# Recognition of an acidic helical surface by an antibody Fv

The surface this antibody covers is mostly helical and rich in acidic side chains, with small hydrophobic and polar patches between the charges. It belongs to DNA polymerase subunit beta from unclassified Eubacteriales, and the sequence shown may be one domain of it. The binder is an Fv, a VH and VL pair. Structures and binding effects alike are computed here; none has been measured in an experiment.

Target: MKEITPEIQQMLEELKEEVLKIAGSDVKKIILFGSYARGDYEEESDIDVMILVGSDNSKKYDNEIVDTQTDLCIKYGKVVMPLFYSYQYYKEKENSMPLYINVKNEGVTVYDAA

Starting design: VH: QVQLQESGPGLVKPSETLSLTCTVSGGSIDSGGVLLGWIRQPPGKGLEWIGSIFPEGGSSYNPSLKSRVTISVDTSKNQFSLKMNSMTAADTAVYYCARGDFGGGRKSSSGGGRLQPYWGQGTLVTVSS VL: QSALTQPPSVSGAPGQRVAISCTGSSADIFTFYGVHWYQQLPRTAPKLLIYGNDKRTSGVPDRFSGSQSGTSASLVITGLQPEDEADYFCQSRDYGTRRRVFGTGTKVTVL

This is the structural model for those sequences.
């Protein structure tokens, strides 16, 4: 299984720093998921990152991340997919929704407020 | 091969709303990692970014224009659009639509760049009474 | 204020070297996100030449190079050719305001 390169680890750290500037204490958890978390990624694979926030309306951050997402994609030459979801809804559905089951089972924690 | 074409009126009256459409051919706009945008250039002057949108995500706008600009996506027509309210003579410019494909060839042609940029030919919009 | 400042024009004979500066008001403009350079031939859409300070897009000759240090970035054209006559714009993102900013533009004339 492929390990995460130092370059990708640096990108995830930069993403974390920017997300915390955007959403502050509303950020509960940041989780790498998908092929990069499993270690079966290919060169063209998306880097999927779930950002769990306390606010019920997680969509309010969709516009705030666009510039960060764009800059990271250009800087690292990879497709970064930062996705905002409700922390409470994730906790409610983590054993029933296929996406959340996969994130729970295979995700790599990048940040945890607790 | 991805191509972009602007369409819309070339003449707009002051205080009215500009509506432009960009039609994309040769590549889907709702694939992941596609950024869509609008840029303008007043005659004889420099470029000004208007805004950008990820079809599956959010939008970002130039703060000086944000109160009167909306970019929207119609994936069923493979189109995206610009609406700009309250046009004035200062808004006379060539308007370009643009598309950036990110990543190492996922939805873009192979090449050396992480960003594969595509631009429309531009359309002149004149604001005149 | 906040703009990226470029000289309005530079010129050189074929085969010579020209350099175009792009100066910001603070280093925050040029942090992680880098400086991009566009070439615009008359009555055409801009073309991205250099991204991320120094990376050429596909098909751009190696006589075009970019660099960045402090509050300044530079596009250098060596072996100047007649087809290089165009307007050149730098672009970056102001980290503090998150605004994408284009430079004032430089007309390159080939003598």
């Amino acid at each position: 299984m492929k390990e995460i390169t130092p370059e990708i680890q640096q990108m995830l750290e930069e993403l974390k720093e920017e997300v915390l500037k955007i959403a502050g204490s509303d950020v509960k958890k940041i989780i790498l998921f998908g092929s990069y978390a499993r270690g079966d990624y290919e060169e063209e694979s998306d880097i999927d990152v779930m950002i769990l926030v306390g606010s019920d309306n997680s969509k309010k951050y969709d516009n705030e991340i666009v510039d960060t997402q764009t800059d990271l994609c250009i800087k690292y030459g990879k497709v970064v997919m930062p996705l905002f979801y409700s922390y409470q809804y994730y906790k409610e559905k983590e054993n029933s929704m296929p996406l959340y089951i996969n994130v729970k089972n295979e995700g790599v924690t990048v940040y945890d407020a607790a | 091969q991805v191509q972009l074409q602007e369409s819309g009126p070339g003449l707009v009256k002051p205080s009215e709303t500009l509506s432009l459409t960009c039609t994309v051919s040769g590549g889907s706009i709702d694939s992941g990692g596609v950024l869509l945008g609008w840029i303008r250039q007043p005659p004889g002057k420099g470029l000004e970014w208007i805004g950008s949108i990820f079809p599956e995500g959010g939008s970002s706008y130039n703060p000086s224009l944000k109160s009167r600009v909306t970019i929207s996506v119609d994936t069923s027509k493979n189109q995206f659009s610009l609406k700009m309210n309250s046009m004035t003579a200062a808004d006379t410019a060539v308007y370009y639509c643009a598309r950036g494909d990110f990543g190492g060839g996922r939805k873009s042609s192979s090449g050396g760049g992480r960003l594969q940029p595509y631009w429309g030919q531009g359309t002149l919009v004149t604001v005149s009474s | 204020q906040s703009a990226l400042t470029q000289p309005p024009s530079v010129s050189g004979a074929p085969g010579q070297r020209v350099a175009i500066s792009c100066t910001g008001s603070s280093a925050d403009i040029f942090t992680f996100y880098g400086v991009h350079w566009y070439q615009q031939l008359p009555r055409t859409a801009p073309k991205l030449l250099i991204y991320g300070n120094d990376k050429r897009t596909s098909g751009v000759p190696d006589r075009f190079s970019g660099s960045q240090s402090g509050t300044s970035a530079s596009l250098v054209i060596t072996g100047l050719q007649p087809e290089d006559e165009a307007d050149y714009f730098c672009q970056s993102r102001d980290y503090g305001t998150r605004r994408r900013v284009f430079g004032t533009g430089t007309k390159v004339t080939v003598l």

Numbering runs sequentially along each chain and follows no antibody scheme. In the starting model, VH Phe54 packs against target Val66, Gln69 and Thr70, and VH Phe102 against Cys73 and Ile74. VL Arg93 and Arg100 pair with the acidic residues Asp67 and Asp71. Each step below changes the parent, the best design so far.

## 1. VH L35F and VL Y95R

Leucine 35 in CDR-H1 becomes phenylalanine, and tyrosine 95 in CDR-L3 becomes arginine. Together the replacements are predicted to impair binding, so the parent stays. In the parent, VH Leu35 packs on target Thr70, while VL Tyr95 only grazes Glu18 and Lys21. The model settles on no placement for either new side chain. Phenylalanine is larger than leucine and may be hard to fit beside Thr70, but the pair cannot be separated.

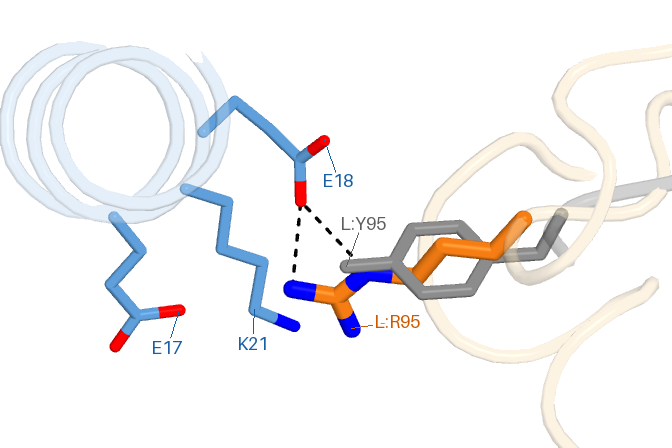
VL Y95R, old side chain gray and new one orange, with target Glu17, Glu18 and Lys21 in blue. The close-ups each come from a single predicted structure, whose polar contacts are dashed; the description keeps to bonds found in a majority of the models.

## 2. VH S59F and VH S60D

Two neighboring serines in CDR-H2 change, one to phenylalanine and one to aspartate. The pair is expected to reduce affinity greatly, and the parent is kept. Parent Ser59 holds target Asn63 through a backbone hydrogen bond; Ser60 packs on Val66 and hydrogen-bonds to Asp67. Neither replacement is placed with confidence. Aspartate probably suits this spot badly, because it sets a second negative charge near Asp67.

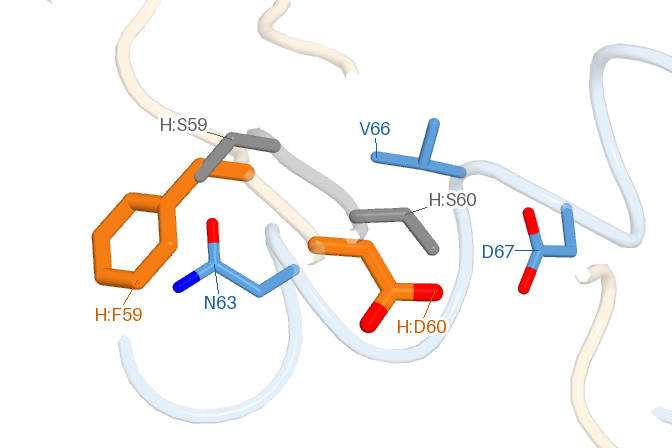
VH S60D and S59F laid onto the parent's pose, with target Asn63, Val66 and Asp67.

## 3. VH F54Y and VH S59R

Also in CDR-H2, phenylalanine 54 becomes tyrosine and serine 59 becomes arginine. Binding is predicted to be severely impaired, and neither change is carried forward. Phe54 lies against target Val66, Gln69 and Thr70 in the parent, and Ser59 makes its backbone hydrogen bond to Asn63. The model gives no reliable position for Tyr54 or Arg59. One plausible reason is size: arginine is far bulkier than the serine it replaces.

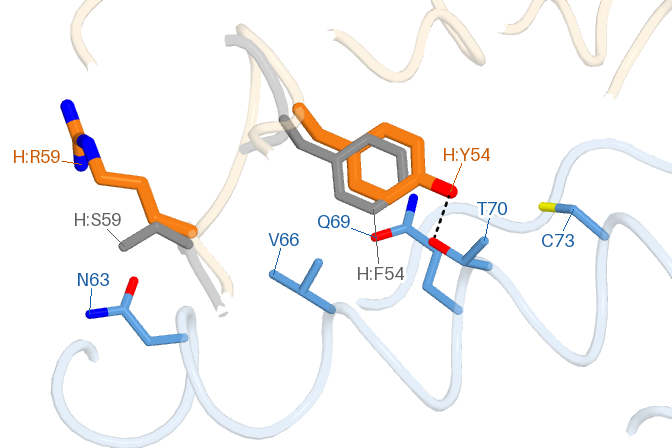
VH F54Y and S59R, with target Asn63, Val66, Gln69, Thr70 and Cys73.

## 4. VH S60D and VL R93G

Here S60D returns, this time with arginine 93 of CDR-L3 changed to glycine. The combination is expected to reduce affinity by a wide margin, leaving the parent in place. VL Arg93 packs on target Asp67 and Asp71 and forms a salt bridge with Asp71; VH Ser60 contacts Val66 and Asp67. The new residues have no dependable modelled position. Glycine has no side chain with which to replace the lost positive charge, a likely contributor to the drop.

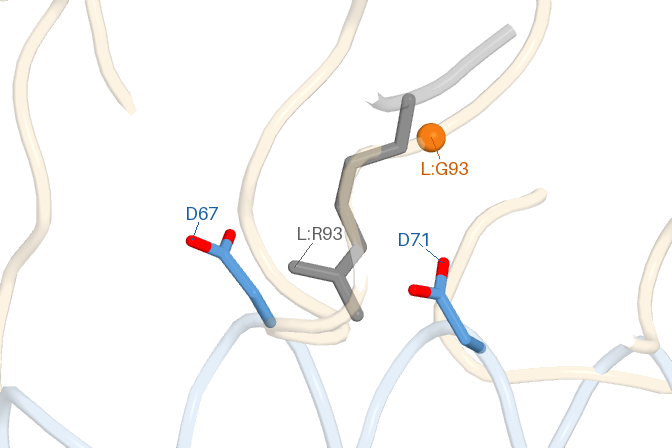
VL R93G laid onto the parent's pose, with target Asp67 and Asp71.

## 5. VH S59A and VH G104T

Serine 59 in CDR-H2 becomes alanine, and glycine 104 in CDR-H3 becomes threonine. This pair is predicted to improve binding greatly, and both replacements enter the new parent. Ala59 keeps the backbone hydrogen bond to target Asn63, which does not depend on the serine hydroxyl. Gly104 grazes Glu44, whereas Thr104 has no steady contact. Elsewhere, VH Arg114 gains a salt bridge with Glu44 and VH Glu56 loses its packing on Met81. The new charge pairing may help, but these contacts do not fully explain so large a gain, nor show which replacement matters more.

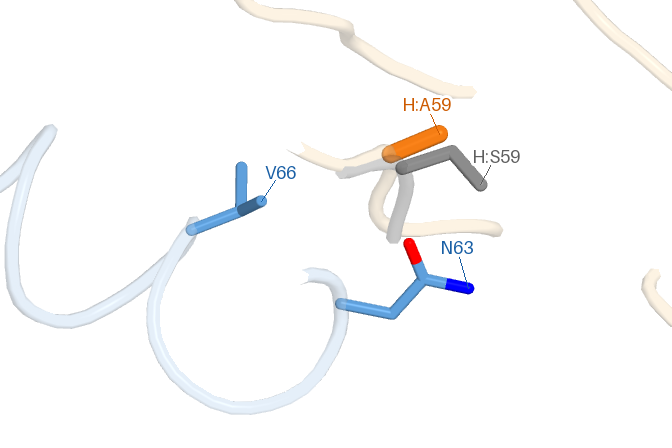
VH S59A, with target Asn63 and Val66.

## 6. VH G32R and VL K55R

Glycine 32 in CDR-H1 and lysine 55 in CDR-L2 both become arginine. The pair is expected to enhance affinity, and the design carrying both becomes the parent. VH Gly32 has no steady target contact, but Arg32 packs on Asp46 and Met81 and forms salt bridges with Asp46 and Asp48. VL Lys55 merely brushes Lys75; Arg55 uses its side chain to hydrogen-bond to the backbone of Ile74 and Lys75. The salt bridge between VH Arg114 and Glu44 disappears. Opposite charges meeting at Arg32 offer a reasonable explanation, though Arg55 may contribute too.

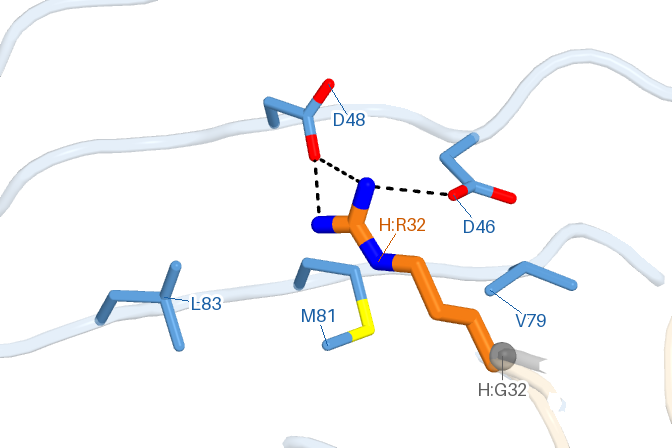
VH G32R, with target Asp46, Asp48, Val79, Met81 and Leu83.

## 7. VH G58V and VH F102R

In CDR-H2, glycine 58 becomes valine; in CDR-H3, phenylalanine 102 becomes arginine. Binding is predicted to be badly impaired, and the parent remains. Gly58 lightly touches target Asp62, Asn63 and Val66, while Phe102 packs on Cys73 and Ile74. Neither new residue gets a trustworthy placement. A charged arginine is probably a poor stand-in for a hydrophobic ring next to Ile74, although valine 58 may share the blame.

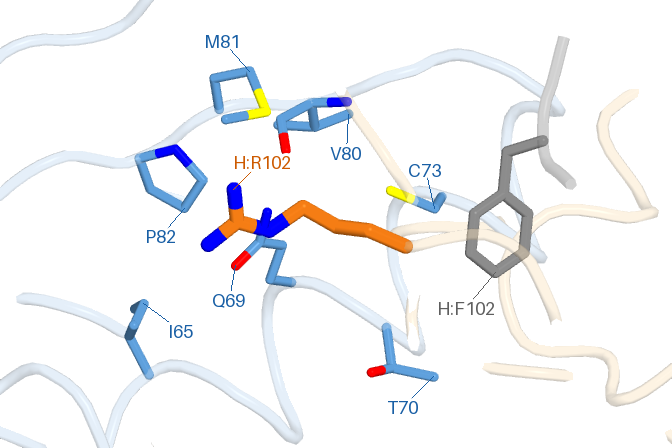
VH F102R laid onto the parent's pose, with target Ile65, Gln69, Thr70, Cys73, Val80, Met81 and Pro82.

## 8. VH F54S and VL R100L

Phenylalanine 54 in CDR-H2 becomes serine, and arginine 100 in CDR-L3 becomes leucine. The expected result is a large reduction in affinity, so both are dropped. In the parent, Phe54 covers target Val66, Gln69 and Thr70, and Arg100 forms salt bridges with Asp67 and Asp71. The model finds no convincing position for the substitutes. Serine is much smaller than phenylalanine and leucine carries no charge, so each may forfeit what its predecessor supplies.

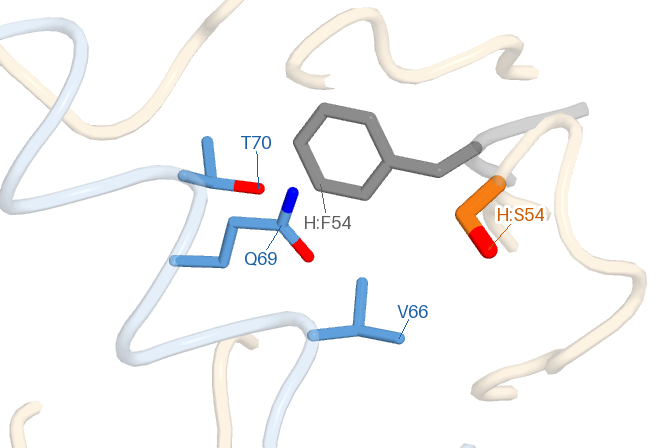
VH F54S laid onto the parent's pose, with target Val66, Gln69 and Thr70.

## 9. VH S52A and VH A59S

Serine 52 in CDR-H2 becomes alanine, while alanine 59 reverts to the serine of the starting design. Together they are predicted to impair binding, and the parent keeps Ser52 and Ala59. The contacts hardly move: residue 52 still grazes target Val66, and residue 59 still makes its backbone hydrogen bond to Asn63. VL Arg98 even gains a salt bridge with Glu18. Nothing in these contacts accounts for the decline.

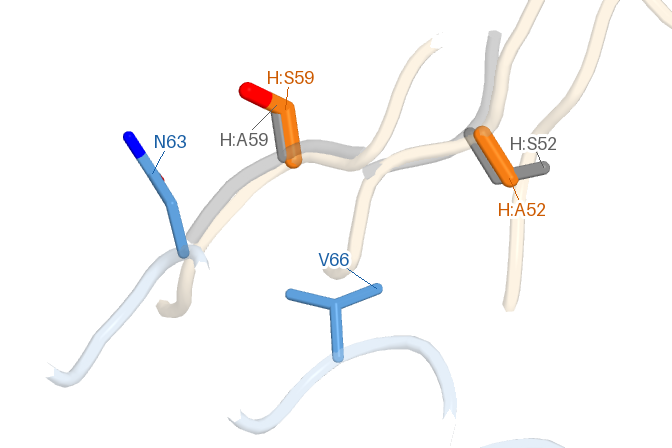
VH A59S and S52A, with target Asn63 and Val66.

## 10. VH F54G and VH A59I

Glycine takes the place of phenylalanine 54, and isoleucine that of alanine 59, both in CDR-H2. Affinity is expected to fall sharply, and the parent is unchanged. Phe54 packs on target Val66, Gln69 and Thr70, and Ala59 makes the backbone hydrogen bond to Asn63. Neither Gly54 nor Ile59 is confidently positioned. Losing the whole aromatic side chain probably hurts, but the added bulk at position 59 could also matter.

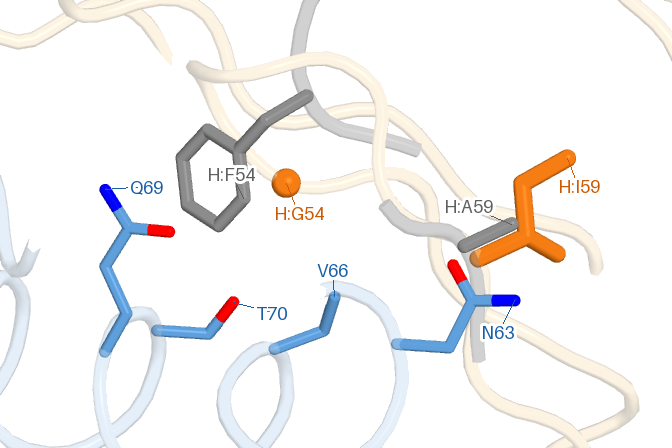
VH F54G and A59I, with target Asn63, Val66, Gln69 and Thr70.

## 11. VH F102L and VL G34L

Two leucines arrive, one replacing phenylalanine 102 in CDR-H3 and the other glycine 34 in CDR-L1. The pair is predicted to improve binding, and both become part of the parent. VH Leu102 keeps the packing on target Cys73 and Ile74 and adds Thr70. VL Gly34 has no steady contact, whereas Leu34 packs on Asp71, Ile74 and Lys75. VL Arg99 gains salt bridges with Glu64 and Asp67, and the Arg100 side chain hydrogen-bonds to the backbone of Asp67. In exchange, packing is lost between VH Arg32 and Asp46, VH Phe54 and Thr70, and VL Tyr33 and Asp71. Added hydrophobic contact around Ile74 is a likely benefit, shared between the two leucines.

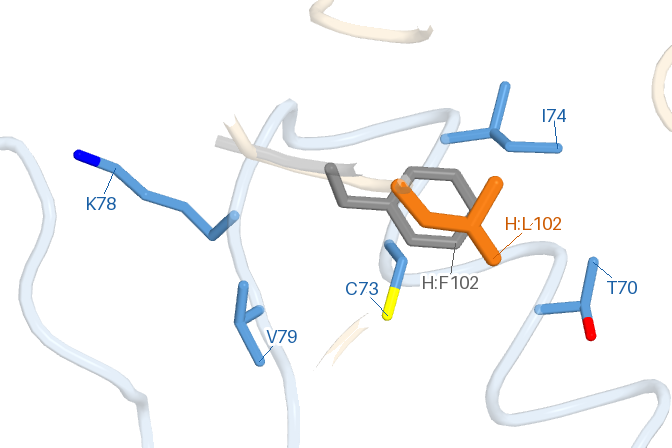
VH F102L, with target Thr70, Cys73, Ile74, Lys78 and Val79.

## 12. VL R93K and VL R100Q

Two arginines in CDR-L3 change, residue 93 to lysine and residue 100 to glutamine. The pair is expected to reduce affinity greatly, and both arginines stay in the parent. Lys93 preserves the packing on target Asp67 and the salt bridge with Asp71. Gln100, by contrast, only skims Asp67, where Arg100 has salt bridges with Asp67 and Asp71, a hydrogen bond to the Asp67 backbone and packing on Thr70. VH Arg114 also loses its salt bridge with Glu43. Uncharged glutamine cannot form a salt bridge, which makes position 100 the likelier source of the loss, though not a proven one.

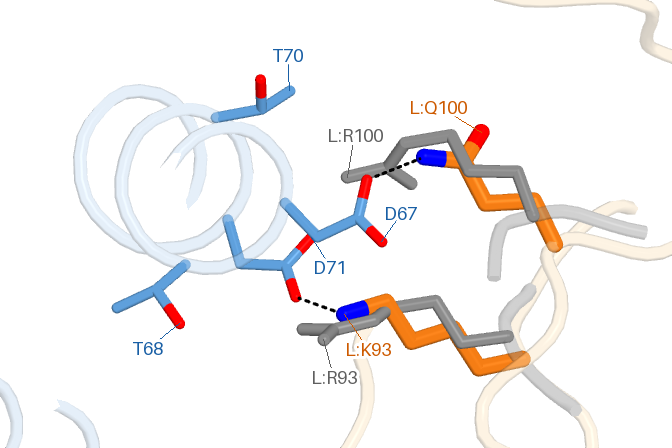
VL R93K and R100Q, with target Asp67, Thr68, Thr70 and Asp71.

## 13. VH F54N and VL L34R

Asparagine replaces phenylalanine 54 in CDR-H2, and arginine replaces leucine 34 in CDR-L1. Binding is predicted to be severely impaired, and the parent holds. Phe54 now packs on target Val66 and Gln69, and Leu34 on Asp71, Ile74 and Lys75. The model is unsure where either new side chain goes. Asparagine is smaller and more polar than phenylalanine, so it probably makes a poorer partner for Val66; the role of Arg34 stays unresolved.

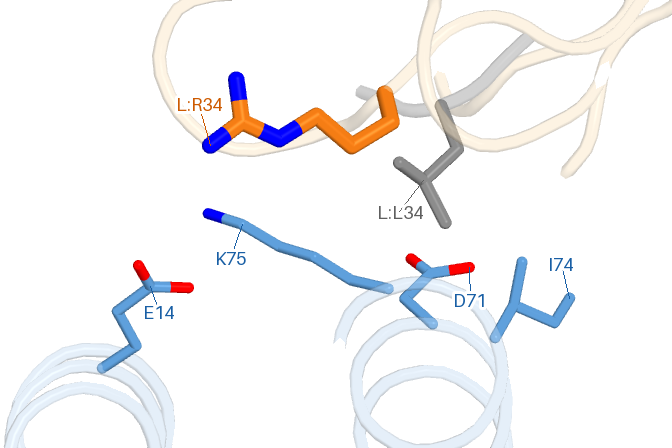
VL L34R, with target Glu14, Asp71, Ile74 and Lys75.

## 14. VH L35D and VL R100K

Leucine 35 in CDR-H1 becomes aspartate, and arginine 100 in CDR-L3 becomes lysine. A large loss of affinity is expected, and neither replacement is kept. Leu35 packs on target Thr70; Arg100 also packs there, besides its salt bridges with Asp67 and Asp71 and its hydrogen bond to the Asp67 backbone. No firm placement emerges for Asp35 or Lys100. A negative charge at position 35 probably sits poorly near so acidic a surface, while the effect of lysine alone is unknown.

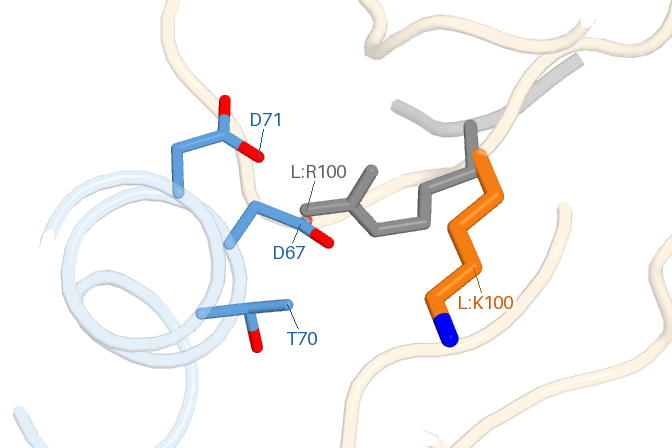
VL R100K laid onto the parent's pose, with target Asp67, Thr70 and Asp71.

## 15. VH S52L and VH G58P

Both replacements fall in CDR-H2: serine 52 becomes leucine and glycine 58 becomes proline. They are predicted to impair binding greatly, and the parent is retained. Leu52 trades a faint touch on target Val66 for equally faint ones on Asp67 and Thr70, while Pro58 packs on Asp62 and Asn63. VH Arg32 gains a side-chain hydrogen bond to the Glu44 backbone but loses its salt bridge with Asp48 and its packing on Met81. VL Arg100 adds packing on Asp67, and VH Leu102 loses Thr70. The weaker charge pairing at Arg32 may outweigh the new contacts.

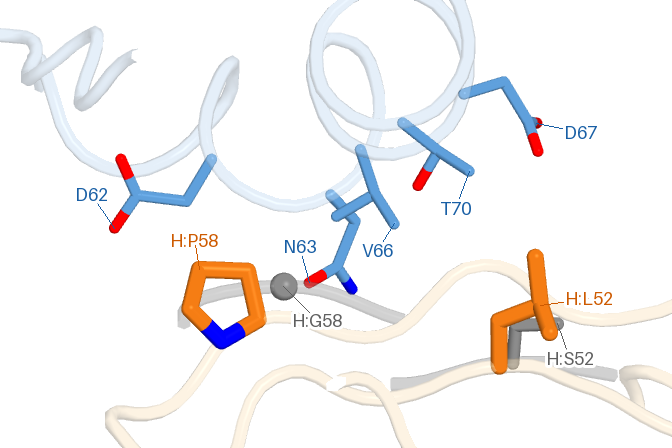
VH G58P and S52L, with target Asp62, Asn63, Val66, Asp67 and Thr70.

## The resulting design

The best design overall is the parent formed in step 11. It carries VH G32R, S59A, F102L and G104T with VL G34L and K55R, and is predicted to bind far better than the starting design.

Final design: VH: QVQLQESGPGLVKPSETLSLTCTVSGGSIDSRGVLLGWIRQPPGKGLEWIGSIFPEGGASYNPSLKSRVTISVDTSKNQFSLKMNSMTAADTAVYYCARGDLGTGRKSSSGGGRLQPYWGQGTLVTVSS VL: QSALTQPPSVSGAPGQRVAISCTGSSADIFTFYLVHWYQQLPRTAPKLLIYGNDRRTSGVPDRFSGSQSGTSASLVITGLQPEDEADYFCQSRDYGTRRRVFGTGTKVTVL

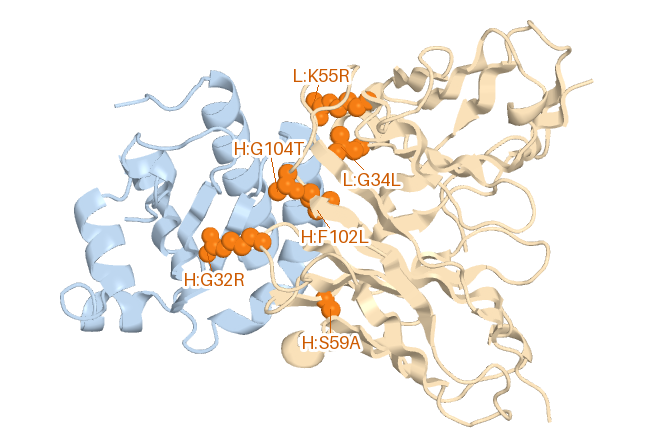
The whole final complex, target pale blue and binder pale orange, with the side chains that differ from the start as orange spheres.

## What this surface wants from a binder

The predictions favor positive charge opposite the acidic residues. VL Arg93, Arg99 and Arg100 answer Glu64, Asp67 and Asp71, while VH Arg32, Lys107 and Arg114 answer Asp46, Asp48, Glu43 and Glu44. Arginine at VL 100 looks safest: leucine, glutamine and lysine all appear in much weaker designs, though always beside a second replacement. At VL 93, lysine keeps the contacts, but its own effect is not isolated.

Hydrophobic side chains suit the ground between the charges. VH Phe54 belongs against Val66 and Gln69; tyrosine, serine, glycine and asparagine all accompany large predicted losses. Leucine at VH 102 and VL 34 serves the patch around Ile74, and arginine at either place comes with a large predicted loss. VH Leu35 is best left alone beside Thr70.

Along CDR-H2, small residues are favored. Alanine at VH 59 keeps the backbone hydrogen bond to Asn63, while phenylalanine, arginine and isoleucine there coincide with steep predicted declines. Serine at VH 60 is preferable to aspartate, which would face Asp67, and glycine at VH 58 to valine or proline. Because every step changes two residues at once, these preferences are guides for further design, not settled single-residue effects.